Substitutions in an antibody Fv against a bacterial TusA family sulfurtransferase

Target, a TusA family sulfurtransferase: MTGKTAFDREVDCYGLWCPMPIVKASEEMTRMEAGSVLKIISTDSAAEEDFRAWSRKTGNAFLECTRDGELLEIYIRKGA

Starting Fv: VH: EVQLVESGGGLVQPGGSLRLSCAASGFTLSLYLIHWVRQAPGKGLEWVASINSNIDFKSYADSVKGRFTISADTSKNTAYLQMNSLRAEDTAVYYCARSYQTIIDYWGQGTLVTVSS VL: DIQMTQSPSSLSASVGDRVTITCRASQSIRKYLAWYQQKPGKAPKLLIYSASSLQSGVPSRFSGSRSGTDFTLTISSLQPEDFATYYCQQNMRLPFTFGQGTKVEIK

In silico complex, binder last:
Amino acid sequence: MTGKTAFDREVDCYGLWCPMPIVKASEEMTRMEAGSVLKIISTDSAAEEDFRAWSRKTGNAFLECTRDGELLEIYIRKGA
Amino acid sequence: EVQLVESGGGLVQPGGSLRLSCAASGFTLSLYLIHWVRQAPGKGLEWVASINSNIDFKSYADSVKGRFTISADTSKNTAYLQMNSLRAEDTAVYYCARSYQTIIDYWGQGTLVTVSS
Amino acid sequence: DIQMTQSPSSLSASVGDRVTITCRASQSIRKYLAWYQQKPGKAPKLLIYSASSLQSGVPSRFSGSRSGTDFTLTISSLQPEDFATYYCQQNMRLPFTFGQGTKVEIK
């Protein structure tokens, strides 16, 4: 990818362990409109798979995960 | 307004069982991490268990694992703590609490559990 | 587990005094620290979250600060309603862990 994915809101989950990144993101989604994109900053190595599973279960769209060392940037679009 | 109301505390003998309820109002309980935190008489605060029904998550303190079960009934907007094989050291006021963005921002008034012969 | 070591365990102070309570985490918890006030027979009440952010409705005489793994709650001018027990708590991961508490009493 040559550019960054656009997003509408960002949630900082740096240093948080399961379940805190999912919990924070889920709570932030309640304040978002459908179709909006949430960016999650995480350092939990399991976060990508956790968010993929969570997105499938909740009907949100997992868009992208980029990695820089332990830092993950995860982008999820809120479903209807 | 956000409220949490605990009930179900009382006197029980060692080895007995008790179920606590935490009725939530002013928010949808299943969307938040809900905690039980206890305080023995004259002592500090100890986390006991947490649940988030939305993500099917439960976690327990080592001191209660295998004896206590946290659950929720979303249709009643209520969380529960089933306490089995109770011991004297489980004697405490049990608080229900909600966290938002990892921060516990609301507590109930608590319900007293006394485990005594 | 992350241990929270709080000091002092108790202190005596007069109305108008500046009161400082400290809390140390056994490992880095970044800003994931909260302070609670608890009065006898009542539930804890959130005062400070994210180490230094003042909860809505809490008087500005309360403040929090962080230096590495050391955290401080300060009451700039103690009021009669501030005589209570104070707890720090890390909220970075479960199990949530609390300091042992600091009882602030009338001198």

The site combines a loop around Y14, G15, L16, W17 and P19 with a helical surface presenting hydrophobic M20, I22, V23 and W54. Polar and charged residues, including D12, K24, S26, E27 and K57, complete it. VL mainly covers the loop and VH the helices, and both reach M20.

Binder residues carry a VH or VL prefix, and all others belong to the target. Numbering is sequential along each chain. Every structure and binding effect described here is predicted by computation, not measured.

Round 1 tries VH D56→G + VH Q101→L, which ranks worse than the start. Glycine gives up the salt bridge from CDR-H2 to K57. In CDR-H3, leucine rests against K24 and E28 and keeps a backbone hydrogen bond to E27, but cannot make glutamine's side-chain bonds to E27 and the K24 backbone. Either substitution could be responsible, and the starting Fv remains the working design.

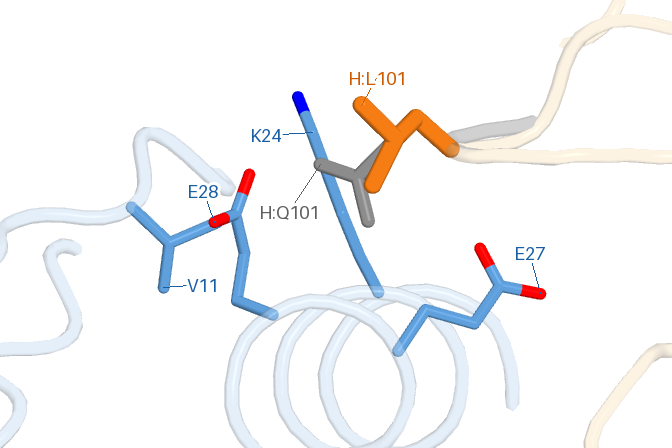
VH Q101→L beside target K24, E27 and E28, with the old side chain gray, the new one orange and target residues blue. Each close-up shows one of several predicted models, with close polar atoms joined by dashes; the text follows the consensus of the predictions, so the two can differ.

In round 2, VH I55→M underperforms in silico. This CDR-H2 residue keeps its contact with I22, reaches V23 and adds a backbone hydrogen bond to K57. These gains do not explain the result, though the more flexible methionine may be costlier to hold in place.

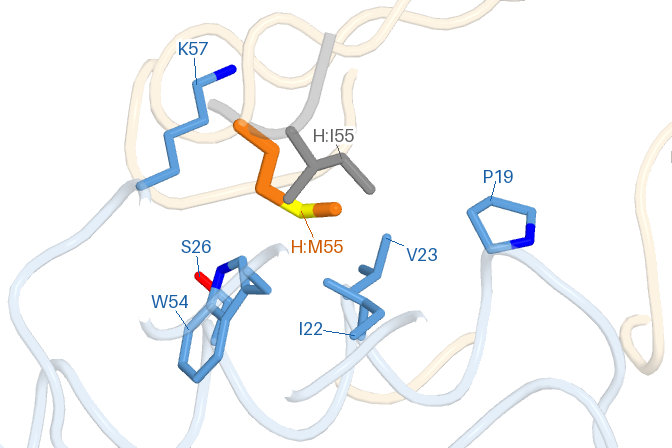
VH I55→M among target I22, V23, W54 and K57.

Round 3, VL R30→Y + VL Y32→K, is predicted to be deleterious. Both positions lie in CDR-L1. The new tyrosine lies against Y14 and G15 but forfeits arginine's salt bridge to D12. The lysine still touches L16, yet loses the hydrogen bond to the Y14 backbone and brings a positive charge near K24, where repulsion is plausible.

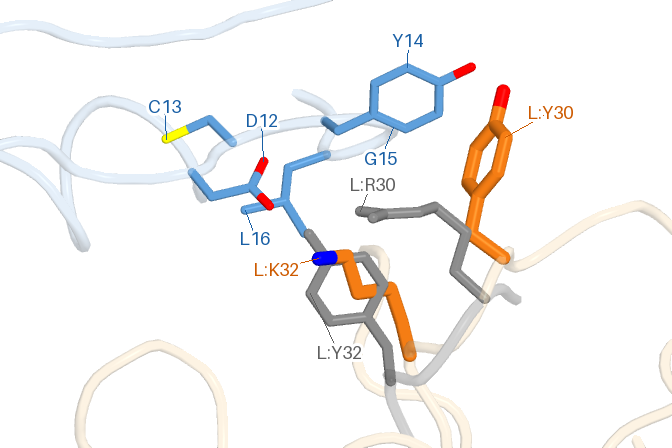
VL R30→Y and VL Y32→K along target D12, Y14, G15 and L16.

Round 4 makes VH Q101→L alone and is expected to reduce affinity. Leucine again trades hydrogen bonds to E27 and the K24 backbone for contact with E28. The substitution is therefore unfavorable by itself, which suggests that this charged stretch of helix prefers a polar partner.

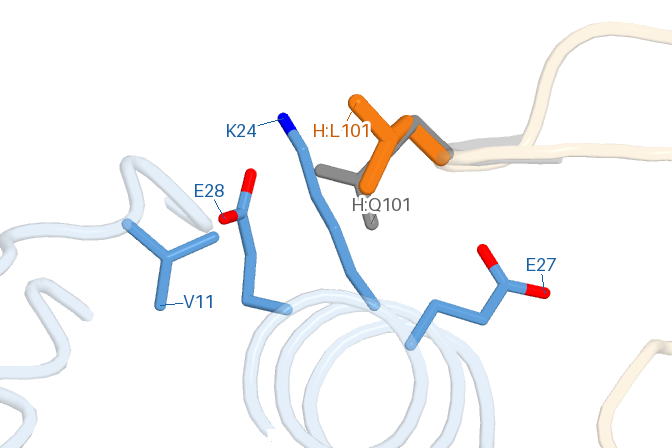
VH Q101→L facing target K24, E27 and E28.

With VH D56→W + VL F96→Y in round 5, the modelled interface improves. Tryptophan replaces the K57 salt bridge with packing against K57 and T58, while tyrosine in CDR-L3 preserves the aromatic contact with M20. Elsewhere, VH L31 meets T30 and VH I55 reaches V23. A broad ring may suit the hydrocarbon stem of K57, but neither substitution is tested alone. Both enter the working design.

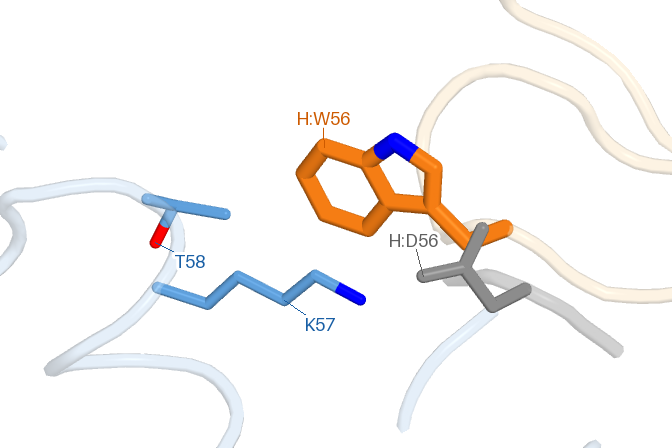
VH D56→W next to target K57 and T58.

Round 6 combines VH N54→D + VH Q101→L and ranks far worse than the new working design. Asparagine's hydrogen bond from CDR-H2 to S26 disappears, and aspartate finds no lasting partner. Leucine sheds the same polar bonds as before, and VH T102 loses K24. The drop is larger than in round 4, hinting that aspartate adds a cost, although the background has also changed.

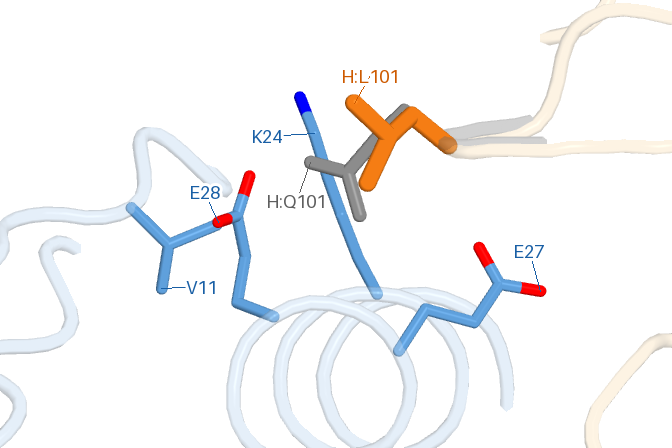
VH Q101→L with target K24, E27 and E28.

In round 7, VH Y32→M + VL L94→N is predicted to be strongly deleterious. The CDR-H1 position only grazes E27 with either side chain. In CDR-L3, leucine sits against M20, whereas asparagine hardly reaches it. Losing that hydrophobic contact seems the likelier cause, though the pairing leaves this open.

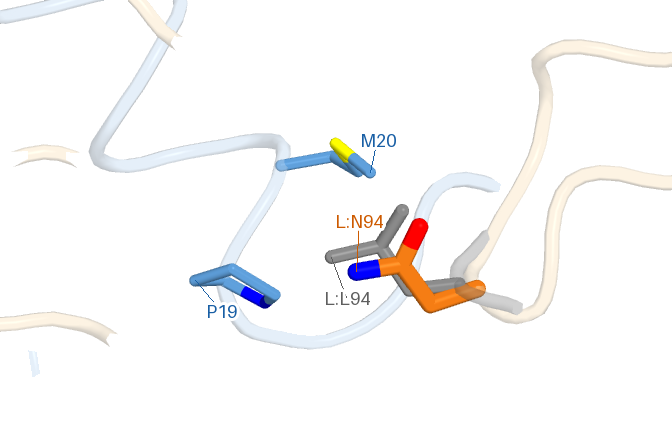
VL L94→N near target P19 and M20.

Round 8, VL R30→S, is predicted to be neutral and is not carried forward. In the working design, the arginine now lies against Y14 and hydrogen-bonds to its backbone, rather than pairing with D12. Serine largely withdraws from Y14, so this contact appears to contribute little overall.

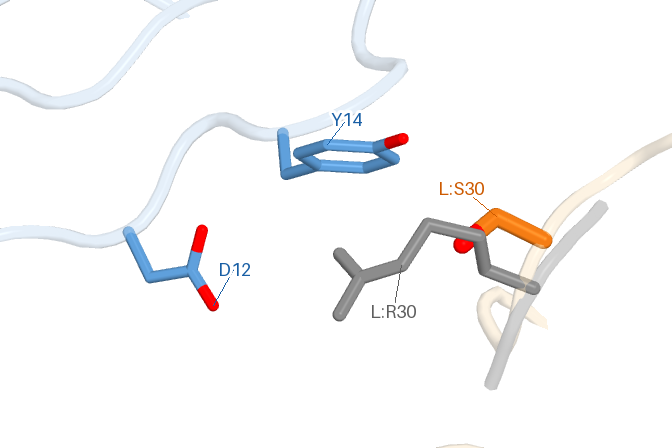
VL R30→S beside target D12 and Y14.

Round 9 introduces VH Y32→K + VL M92→S, which outperforms the working design in silico. Lysine, like tyrosine, scarcely meets E27. In CDR-L3, methionine's contact with G15 gives way to a hydrogen bond between the backbones of VL S92 and W17. VH I55 also gains W54, and VL Y32 gains G15. A smaller side chain may let the main chains approach, but the credit belongs to the pair, and both are kept.

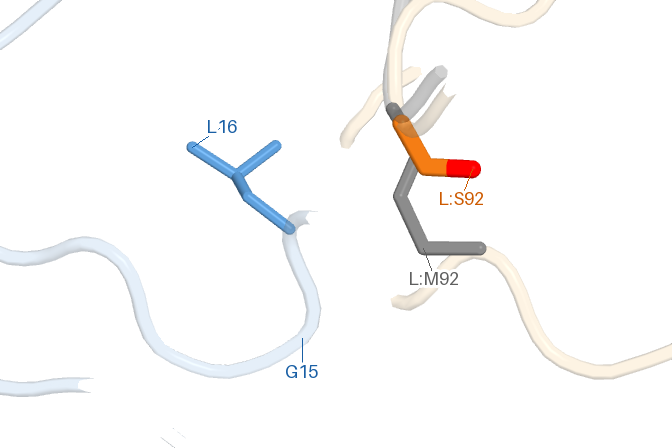
VL M92→S beside target G15 and L16.

The modelled interface deteriorates with VH I55→F + VL R30→L in round 10. Phenylalanine keeps W54 but leaves I22 and V23 for S26 and T58. Leucine retains contact with Y14 without the hydrogen bond. VH L33 also loses M20, VH W56 loses T58, and VH Q101 loses its bond to the K24 backbone. Since serine can replace VL R30 in round 8, a poor fit of the bulky ring is the more plausible explanation.

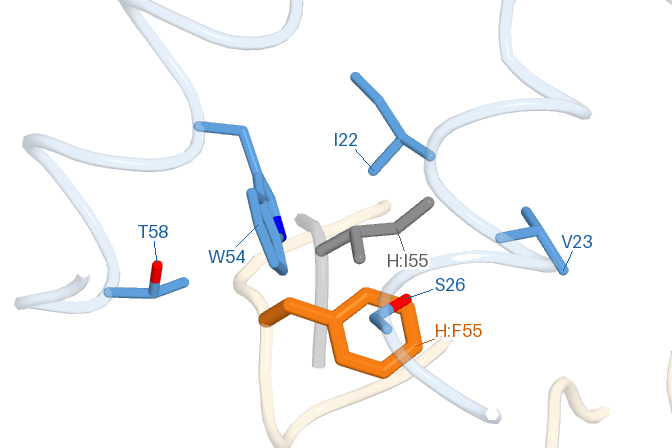
VH I55→F among target I22, V23, S26, W54 and T58.

Round 11 tests VL L94→E, which ranks worse. Leucine covers P19 and M20, while glutamate keeps only P19. VH T102 shifts from K24 to L16, VL S92 bonds to the G15 backbone, and VH Q101 loses its bond to the K24 backbone. This single substitution supports the inference that M20 favors a nonpolar neighbor.

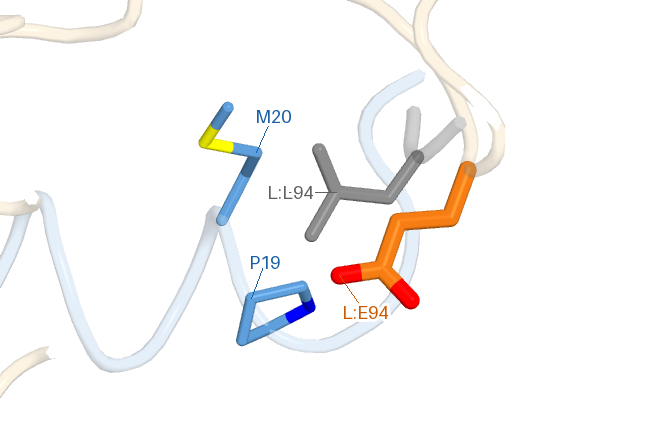
VL L94→E at target P19 and M20.

In round 12, VH L31→V + VL L94→R is expected to reduce affinity sharply. The shorter valine in CDR-H1 loses T30 and just brushes E27. Arginine touches P19 and hydrogen-bonds to the C18 backbone, but leaves M20. VH Q101 loses its side-chain contacts with K24 and E27, while VH T102 gains L16 and VL S92 bonds to G15. The causes cannot be separated, but asparagine, glutamate and arginine in place of VL L94 all weaken the M20 contact.

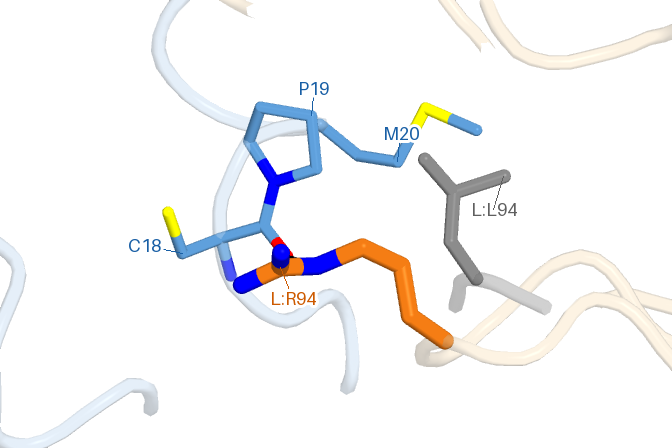
VL L94→R with target C18, P19 and M20.

Round 13, VH L33→K + VH W56→Q, underperforms by a wide margin in silico. In the working design, the CDR-H1 leucine lies against M20 and V23, and the tryptophan against K57 and T58. The variant cannot be placed reliably on the target, so its contacts are unknown. A charge at the hydrophobic patch and removal of the ring could each contribute.

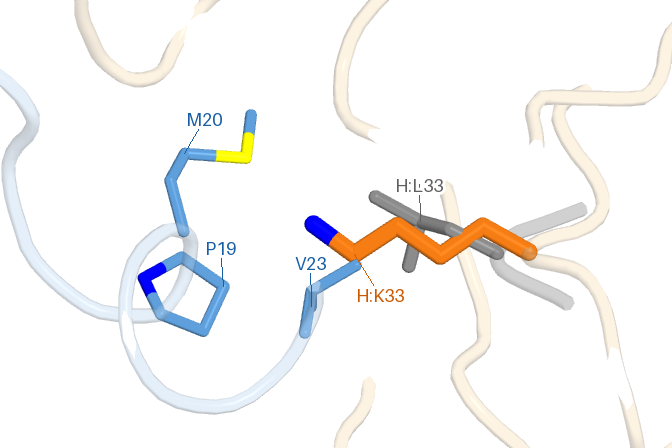
VH L33→K overlaid on the earlier design's pose, near target P19, M20 and V23.

Round 14 pairs VH L33→P + VH F57→D and ranks far worse. Again, no dependable binding arrangement emerges. Proline may distort CDR-H1 where it meets M20 and V23, and aspartate puts a charge where a CDR-H2 ring rested on P19. Both explanations rest only on the former contacts.

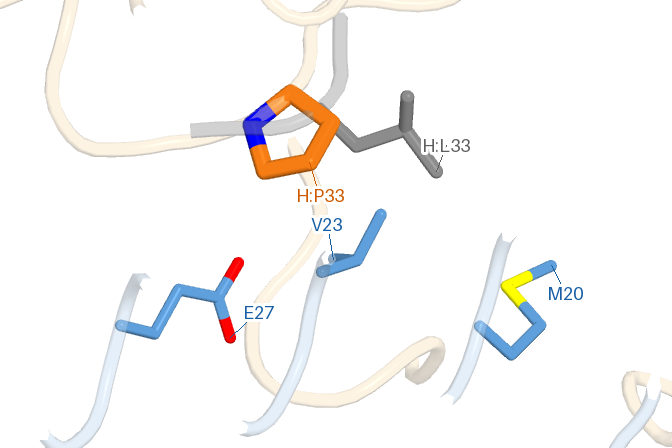
VH L33→P overlaid on the earlier design's pose, near target M20, V23 and E27.

In round 15, VH N52→M is predicted to be beneficial. The CDR-H2 asparagine only skirts V23 and S26, whereas methionine settles against V23. VH N54 regains its hydrogen bond to S26, and VH T102 picks up L16. VH Q101 loses its side-chain contacts with K24 and E27, so these are not indispensable, and better hydrophobic coverage may outweigh them. The substitution joins the working design.

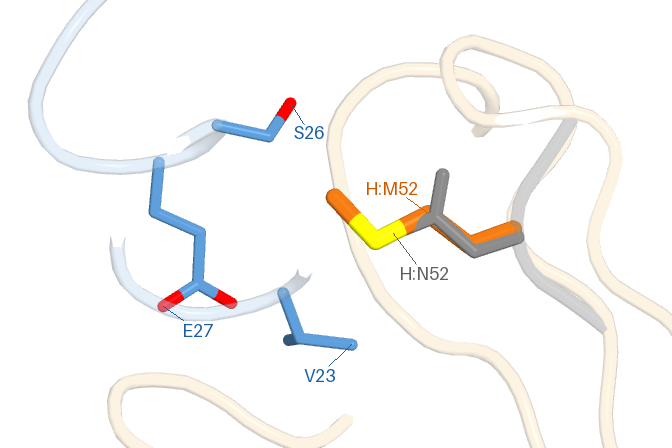
VH N52→M beside target V23, S26 and E27.

Round 16, VH Y100→F, ranks about level with the working design and is not adopted. Either CDR-H3 ring lies against E27, though VH T102 loses L16 in the variant. The tyrosine's original hydrogen bond to R31 is already absent, which may explain why its hydroxyl matters little.

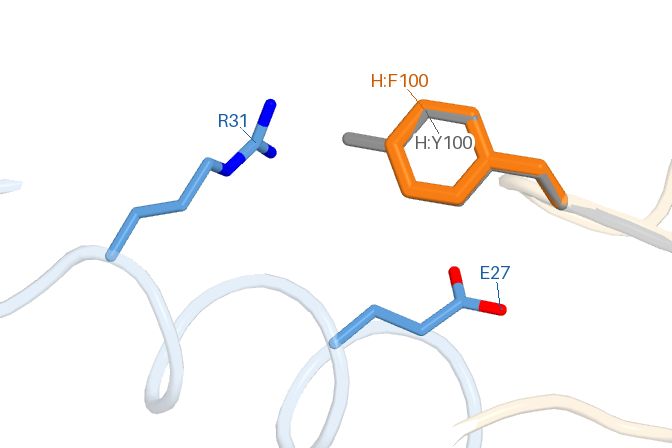
VH Y100→F near target E27 and R31.

The best design is that of round 15, which carries VH Y32→K + VH N52→M + VH D56→W + VL M92→S + VL F96→Y. It ranks far better than the start, and its interface is predicted with confidence.

Final Fv: VH: EVQLVESGGGLVQPGGSLRLSCAASGFTLSLKLIHWVRQAPGKGLEWVASIMSNIWFKSYADSVKGRFTISADTSKNTAYLQMNSLRAEDTAVYYCARSYQTIIDYWGQGTLVTVSS VL: DIQMTQSPSSLSASVGDRVTITCRASQSIRKYLAWYQQKPGKAPKLLIYSASSLQSGVPSRFSGSRSGTDFTLTISSLQPEDFATYYCQQNSRLPYTFGQGTKVEIK

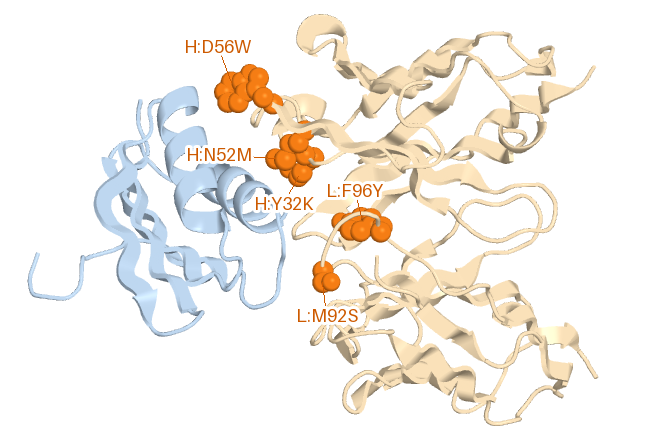
The final complex, with the target pale blue, the binder pale orange and side chains that differ from the start as orange spheres.

The predictions favor nonpolar coverage of P19, M20, I22 and V23. VH L33, VH M52, VH I55, VH F57, VL L94 and VL Y96 supply it, with VH T102 spanning L16, M20 and K24. Single substitutions give the clearest support to VH M52 over asparagine, VH I55 over methionine and VL L94 over glutamate. The large ring of VH W56 against K57 and T58 and the small VL S92 beside W17 are favored only as members of pairs, as are VL Y96 and VH K32.

Around that patch, the models favor keeping the neutral amides of VH N54 near S26 and VH Q101 near E27, along with VL Y32 bonded to the Y14 backbone. VL R30 tolerates serine, and VH Y100 tolerates phenylalanine. The predictions argue against polar or charged replacements for VL L94 and against leucine at VH Q101. On paired evidence, they also discourage lysine or proline at VH L33, aspartate at VH N54 or VH F57, a bulky ring at VH I55, and a positive charge close to K24.